Student: The target is a VapC family toxin from a Bacteroidota type II toxin-antitoxin system: MYYIDTDVLIHFLVNQNSSLHSQAKILLHQFVEEGNLSLSWLSIQEAAFVLAKLNQPNDVIITSLDFLTATIPINYGPAEFARAVTLAKLVGFKNFNDCLHTAIAEQYCTDLYTCNIKDFGIIKDHTFLNIHFVR

The starting binder is a nanobody: QVQLVESGGGMVQPGGSLRLSCAASGFTFSDYYLSWVRRAPGKGPEWVSDILLRIGFRWYADSVKGRFTISRDNAKNTLYLQMNSLKPEDTALYYCARSRVYTDDGYDHWGQGTQVTVSS

Predicted structure:
Amino acid sequence: MYYIDTDVLIHFLVNQNSSLHSQAKILLHQFVEEGNLSLSWLSIQEAAFVLAKLNQPNDVIITSLDFLTATIPINYGPAEFARAVTLAKLVGFKNFNDCLHTAIAEQYCTDLYTCNIKDFGIIKDHTFLNIHFVR
Amino acid sequence: QVQLVESGGGMVQPGGSLRLSCAASGFTFSDYYLSWVRRAPGKGPEWVSDILLRIGFRWYADSVKGRFTISRDNAKNTLYLQMNSLKPEDTALYYCARSRVYTDDGYDHWGQGTQVTVSS
């Protein structure tokens, strides 16, 4: 299973940067076809917030959320939160949600895809996940 | 063998609506987007909307979000563009086009286009 970080997901949903948008489309289509796509409820919550901040019309936001929830997103709870705190003690609390994404992905996935080289460049040394950078 | 045939264009007043159709044949959907692209007089092509045919996910240009809706009817192999709240700047020749998902090589097939004119 391959975990998609929220920033890659936003590049799929909205054409902000044509190169990143094209790469995100290729990745998500491939992972859906292979049955290997993982999204979490954390990613969907963040996507709803970011789409609103990007001034997307309500019907576009609703359609996007309908698609994302149809993927049967993975849940998380106290164990993933505790693991995220452990990671944040090692890499800093400034990007705690990146640590939480990592902890969630560790439960179900082998690979994590992100555009956030700065934060995940540090996190990669503290997880068994294969971290892939989309640039 | 691949065919894309547009219809439904016409003349309409500002604020009006039209529905364009694109009859598609000769290919299987799993590896393709279908797109609406428009060309206004004296201008280059402008992307309007895409649909990823396999999963039905849809994208819109900022200039048409909230006004236009792309959809499909699988039983009829037909793509639609519902255009509401039309403006004079929507006047263009509207094309249906196809592209591959796995490689971003641009559009490999185009229809003939259907003219939309929005004027008082």

Where do they meet?

Tutor: On a mostly helical patch. With each chain numbered sequentially, not by an antibody scheme, the binder's CDR2 lays Ile55, Phe57 and Trp59 across a surface that includes target Phe12, Leu13 and Phe67. Binder Asp50 and Arg54 form salt bridges with target Lys25 and Glu33 respectively, while binder Leu52, Val101 and Tyr102 surround target His29. All structures and changes in binding here are predictions, not measurements.

Student: Is the binder weaker or stronger with I55V and W59F?

Tutor: Weaker, as modelled. Binder Ile55 rests on target Phe67, while Trp59 covers target Phe12, His21 and Lys25 and hydrogen-bonds to the Phe12 backbone. Both replacements are smaller, and phenylalanine lacks the ring NH for that bond. Either loss could matter, but this design has no reliable pose to inspect.

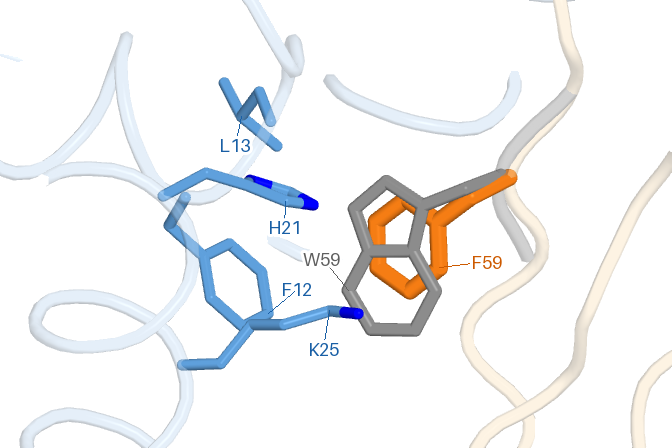
W59F laid onto the incumbent's pose, with the old side chain gray, the new one orange, and target Phe12, Leu13, His21 and Lys25 blue. Throughout, dashed lines are the polar contacts of just the one model drawn; the description keeps to bonds found in a majority of the models.

Student: Briefly, how do Y33A and I55T change binding?

Tutor: They erode predicted binding. Alanine removes the CDR1 ring lying against target Lys25, and threonine brings a hydroxyl to the position facing target Phe67. Lost nonpolar contact is plausible, though the binder's placement becomes uncertain.

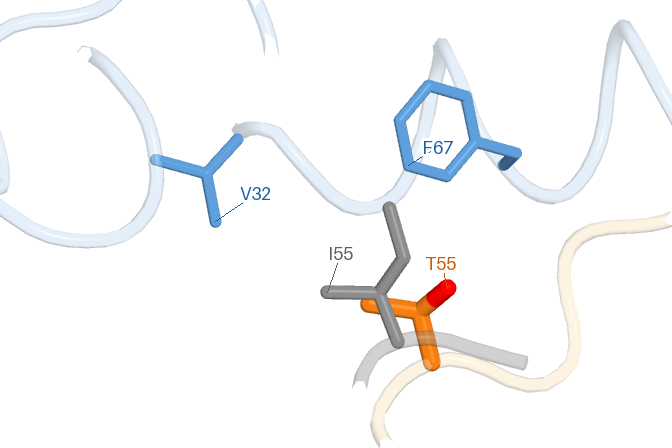
I55T overlaid on the incumbent's pose, near target Val32 and Phe67.

Student: Tell me what R54N with W59K does to affinity.

Tutor: It lowers computed affinity. Asparagine cannot supply the charge that pairs with target Glu33, and lysine replaces a broad ring with a positive charge near target Lys25. Without a dependable pose, both explanations are inferences.

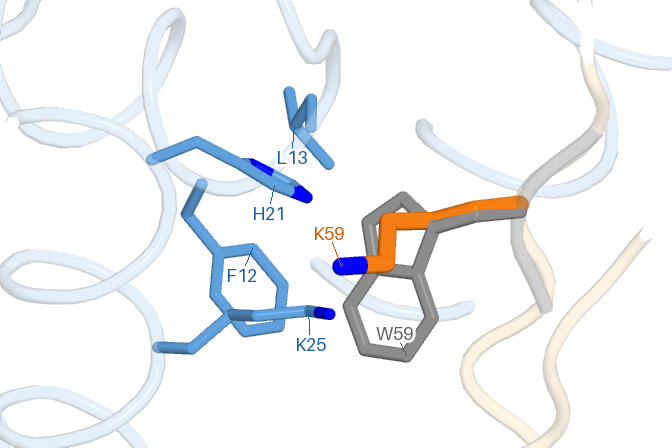
W59K overlaid on the incumbent's pose, near target Phe12, Leu13, His21 and Lys25.

Student: In which direction does L52D push binding?

Tutor: Sharply upward, in the prediction, making this design the incumbent. In CDR2, leucine only leans on target His29, whereas aspartate also hydrogen-bonds to it. Binder Ile55 now reaches target Phe12, His29 and Val32 too, suggesting that a short polar partner for the histidine helps seat the loop.

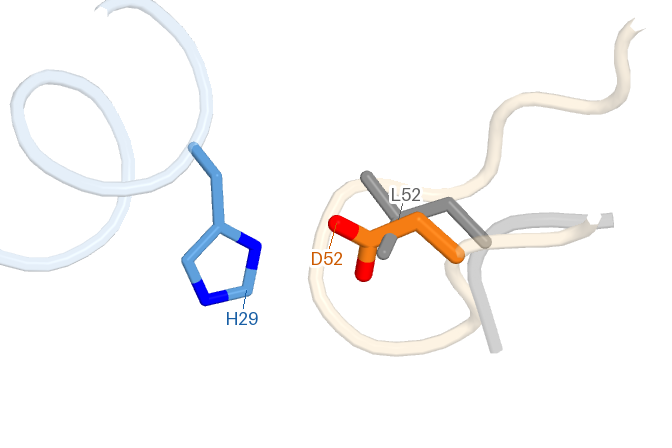
L52D beside target His29.

Student: Would I55L be worth keeping?

Tutor: Not especially; predicted binding barely changes, so the incumbent stays. Leucine keeps target His29, Val32 and Phe67 but misses Phe12. Some other contacts lapse, including binder Tyr102's hydrogen bond to target His29, apparently at little cost.

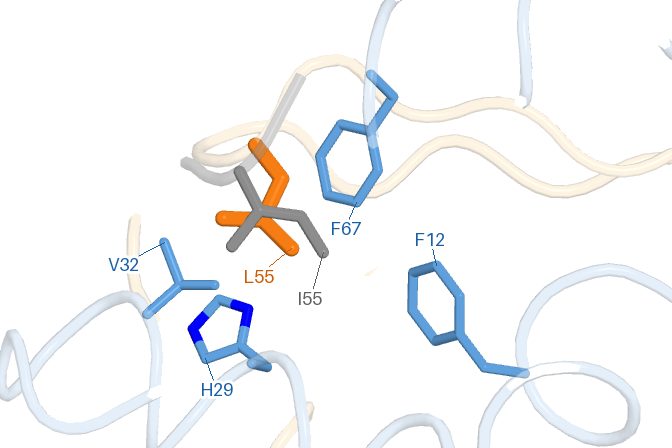
I55L among target Phe12, His29, Val32 and Phe67.

Student: Weaker or stronger with V101P?

Tutor: Neither, as computed, and the edit is not kept. This CDR3 position touches target His29 with either compact nonpolar side chain, although binder Ile55 loses its own contact with that histidine.

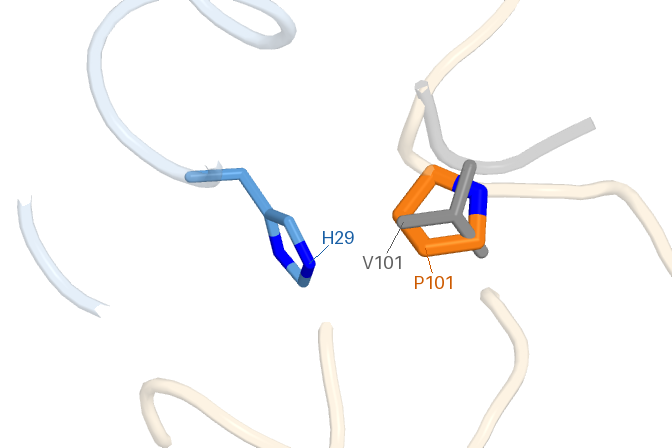
V101P beside target His29.

Student: How do Y33V and V101T change binding?

Tutor: They reduce modelled binding. Binder Thr101 gains a hydrogen bond to target His29, but Tyr102 loses its own, and Val33 no longer reaches target Lys25. Losing the ring against lysine's hydrocarbon stem may be the cost, though the edits are not separated.

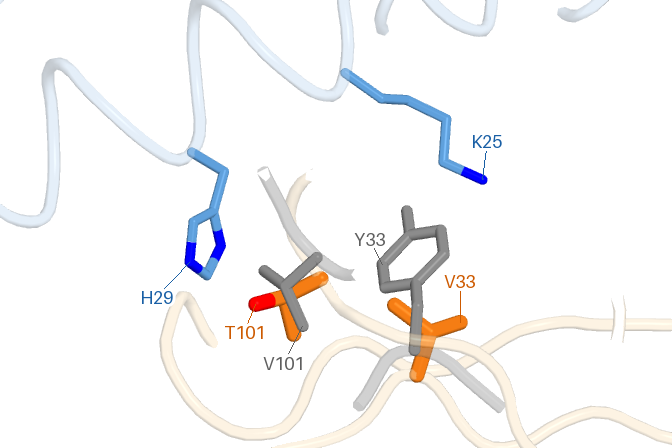
V101T and Y33V with target Lys25 and His29.

Student: What do D52I and Y102P do to affinity?

Tutor: They lower predicted affinity greatly. In the incumbent, Asp52 and Tyr102 both touch and hydrogen-bond to target His29. Neither new side chain can make such a bond, which is a likely reason, although no trustworthy pose emerges.

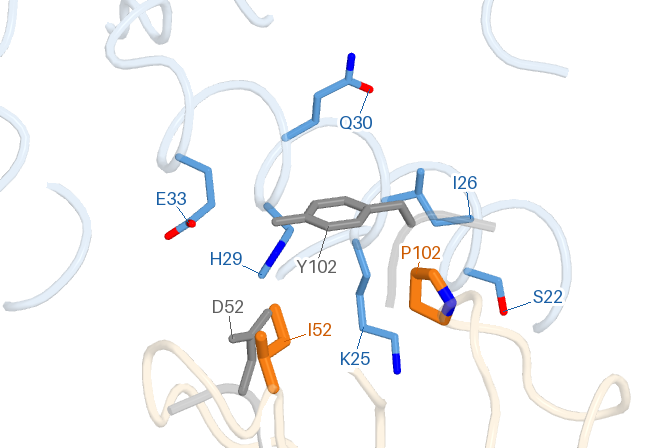
Y102P and D52I overlaid on the incumbent's pose, with target Ser22, Lys25, Ile26, His29, Gln30 and Glu33.

Student: Which way do I55L and R58P push binding?

Tutor: Upward, as modelled, and both enter the incumbent. Binder Arg58 has no consistent partner, whereas Pro58 rests against target Thr63. Leu55 covers the same target residues as isoleucine. Since I55L alone is neutral, proline probably supplies the gain, through its contact or by stiffening CDR2.

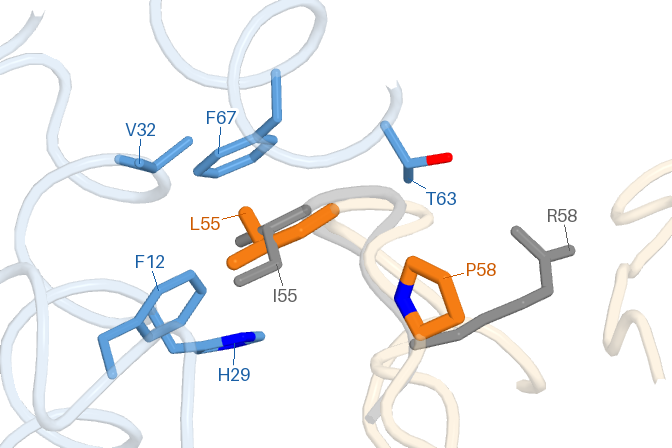
I55L and R58P with target Phe12, His29, Val32, Thr63 and Phe67.

Student: Would L55D with W59M be worth adopting?

Tutor: No, expected binding declines steeply. Aspartate brings a charge to the position facing target Phe12, Val32 and Phe67, where shedding water should be costly. Methionine lacks tryptophan's flat ring and its hydrogen-bond donor. The pose is unresolved, so this is chemical reasoning only.

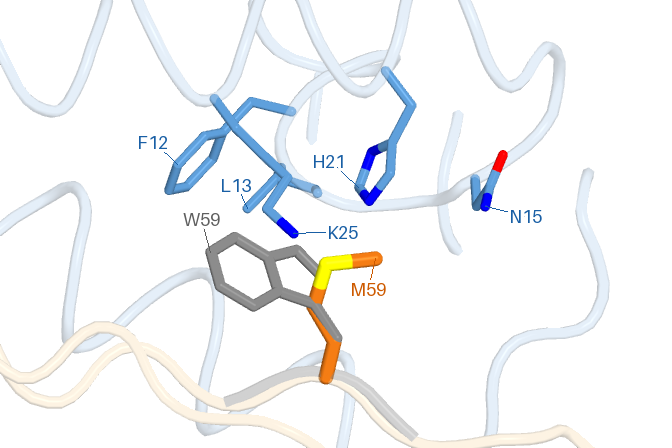
W59M overlaid on the incumbent's pose, near target Phe12, Leu13, Asn15, His21 and Lys25.

Student: Is the binder weaker or stronger with R54H and Y102S?

Tutor: Neither, by prediction, so the incumbent stands. Binder His54 still touches target His29 but gives up the salt bridge to Glu33. Binder Ser102 loses tyrosine's contacts with target His29 and Gln30 and only grazes Ile26. Those interactions may be dispensable, or offset by binder Phe57 newly reaching target Thr63.

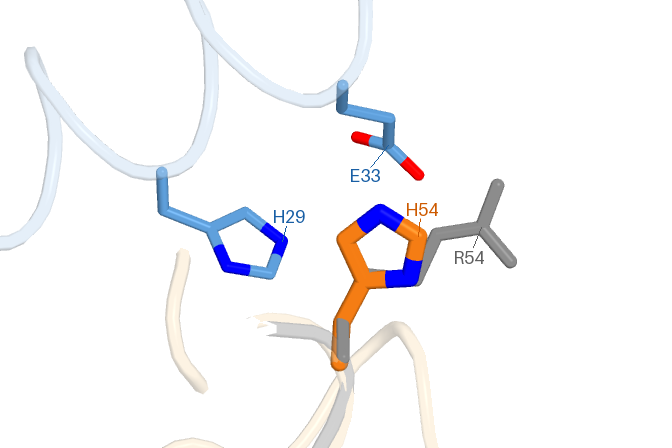
R54H beside target His29 and Glu33.

Student: Explain how Y33F and D104P change binding.

Tutor: They boost computed binding, and both are carried forward. Binder Phe33 keeps a ring against target Lys25. In CDR3, Pro104 trades aspartate's hydrogen bond to target Ser22 for contact with Ser22 and Ile26, while binder Asp105 takes over bonding to that serine. Binder Tyr102 also reaches target Ile26, though Leu55 leaves target Phe12. A better CDR3 fit is plausible, but neither edit is isolated.

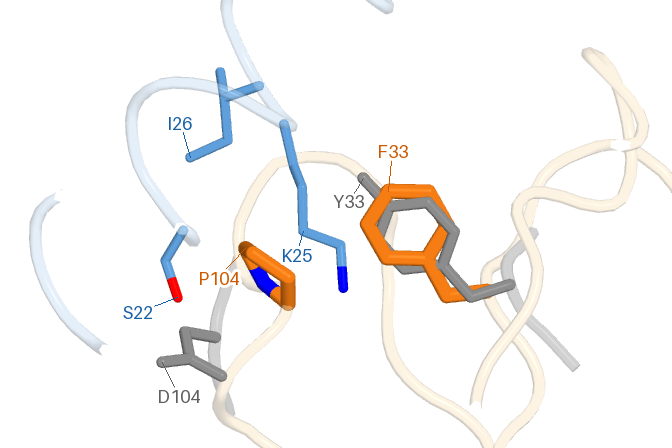
D104P and Y33F with target Ser22, Lys25 and Ile26.

Student: Tell me what L55I does to affinity.

Tutor: It leaves predicted affinity about the same, so leucine stays. Isoleucine adds target Phe12 to the existing Val32 and Phe67 contacts without evident benefit. The patch seems to accept either isomer.

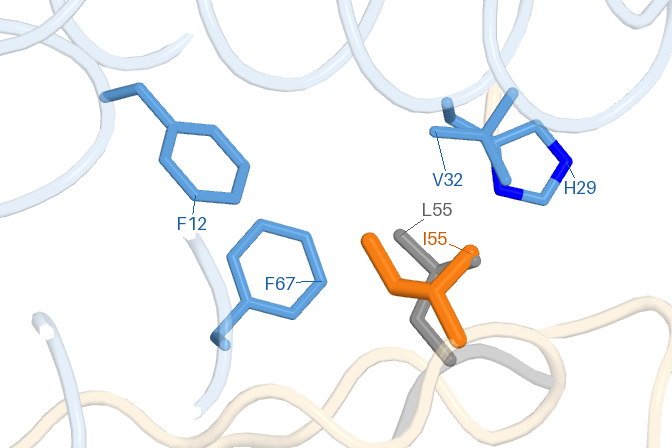
L55I among target Phe12, His29, Val32 and Phe67.

Student: In which direction do V101P and Y102S push binding?

Tutor: Upward, the prediction says, and both join the incumbent. Binder Pro101 keeps valine's contact with target His29. Ser102 merely brushes target Ile26, where tyrosine lies against Ile26 and Gln30. Binder Pro104 shifts from target Ser22 to Lys25. These contacts do not clearly explain the gain. Each edit appears in an earlier neutral design, so the benefit may depend on their pairing or on nearby Pro104.

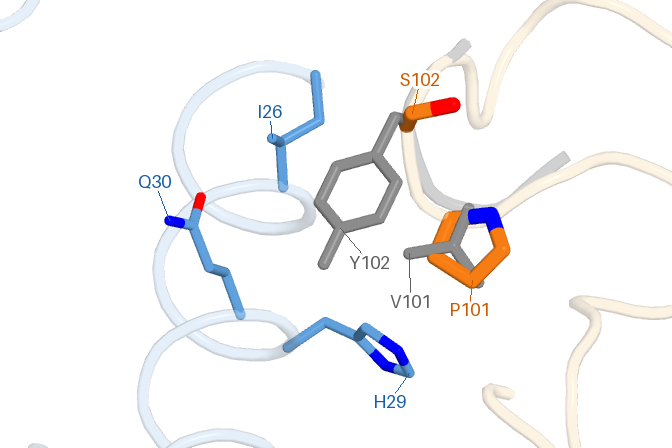
V101P and Y102S with target Ile26, His29 and Gln30.

Student: If L55T and S102R were adopted, would they be worth keeping?

Tutor: No, modelled binding declines. Binder Thr55 keeps target Phe67 but loses Val32, and binder Arg54 slips off target His29. Arg102, like serine, only skims target Ile26. A smaller, more polar residue at 55 is the likelier cause, though arginine may contribute.

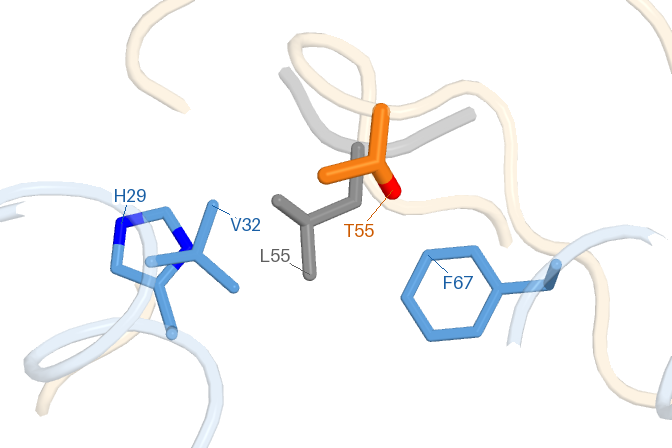
L55T near target His29, Val32 and Phe67.

Student: Weaker or stronger with D52E and D105I?

Tutor: Much weaker, as predicted. Binder Glu52 still hydrogen-bonds to target His29, but Ile105 loses the bond to target Ser22. Binder Arg54, Phe57 and Pro104 lose touch with target His29, Thr63 and Lys25 respectively, and binder Asp31 comes near the like-charged target Glu33. The longer acid may displace the binder, or the lost serine bond may loosen CDR3.

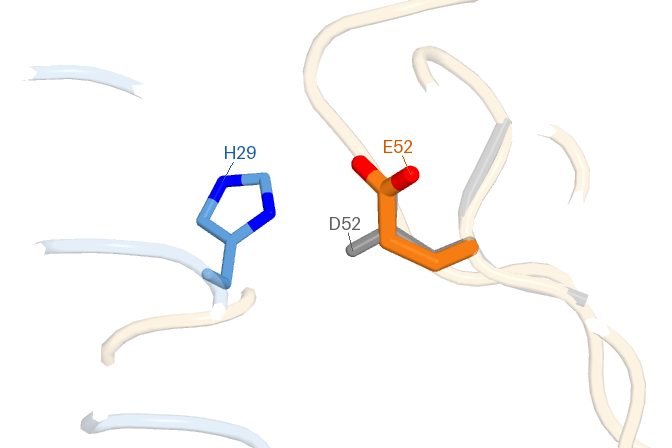
D52E beside target His29.

Student: Which design is best overall?

Tutor: The incumbent carrying Y33F, L52D, I55L, R58P, V101P, Y102S and D104P. Its interface is confidently modelled, and its predicted binding is far better than at the start: QVQLVESGGGMVQPGGSLRLSCAASGFTFSDYFLSWVRRAPGKGPEWVSDIDLRLGFPWYADSVKGRFTISRDNAKNTLYLQMNSLKPEDTALYYCARSRPSTPDGYDHWGQGTQVTVSS

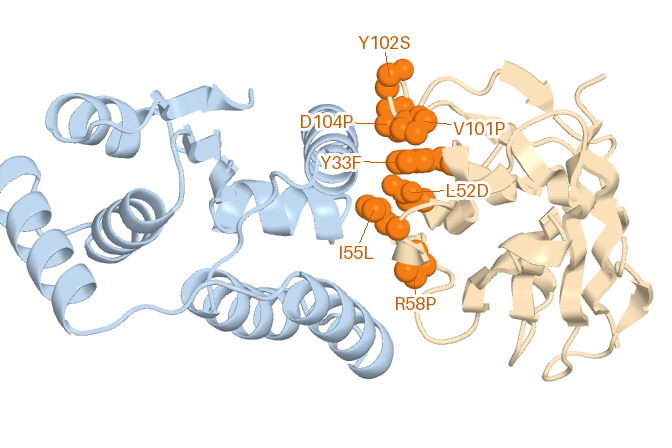
The final complex, with the target pale blue, the binder pale orange, and side chains that differ from the start as orange spheres.

Student: What does this target want from a binder?

Tutor: The predictions most clearly favor aspartate at binder position 52, hydrogen-bonded to target His29. Nearby they favor leucine or isoleucine at 55 against target Val32 and Phe67, and proline at 58 against target Thr63. The best design retains Trp59, bonded to the target Phe12 backbone, and an aromatic ring at 33 against target Lys25. Binder Asp50, Phe57 and Lys65 also hold the interface, but no edit tests them.

In CDR3, the favored combination is Pro101, Ser102 and Pro104, with Asp105 bonding to target Ser22. Binder positions 54 and 102 tolerate some change.

The predictions disfavor small or polar residues at 55, replacing Trp59, removing the ring at 33, and exchanging Asp52 for isoleucine or glutamate or Asp105 for isoleucine. Each of those warnings comes from paired edits, so the blame for any single one remains an inference.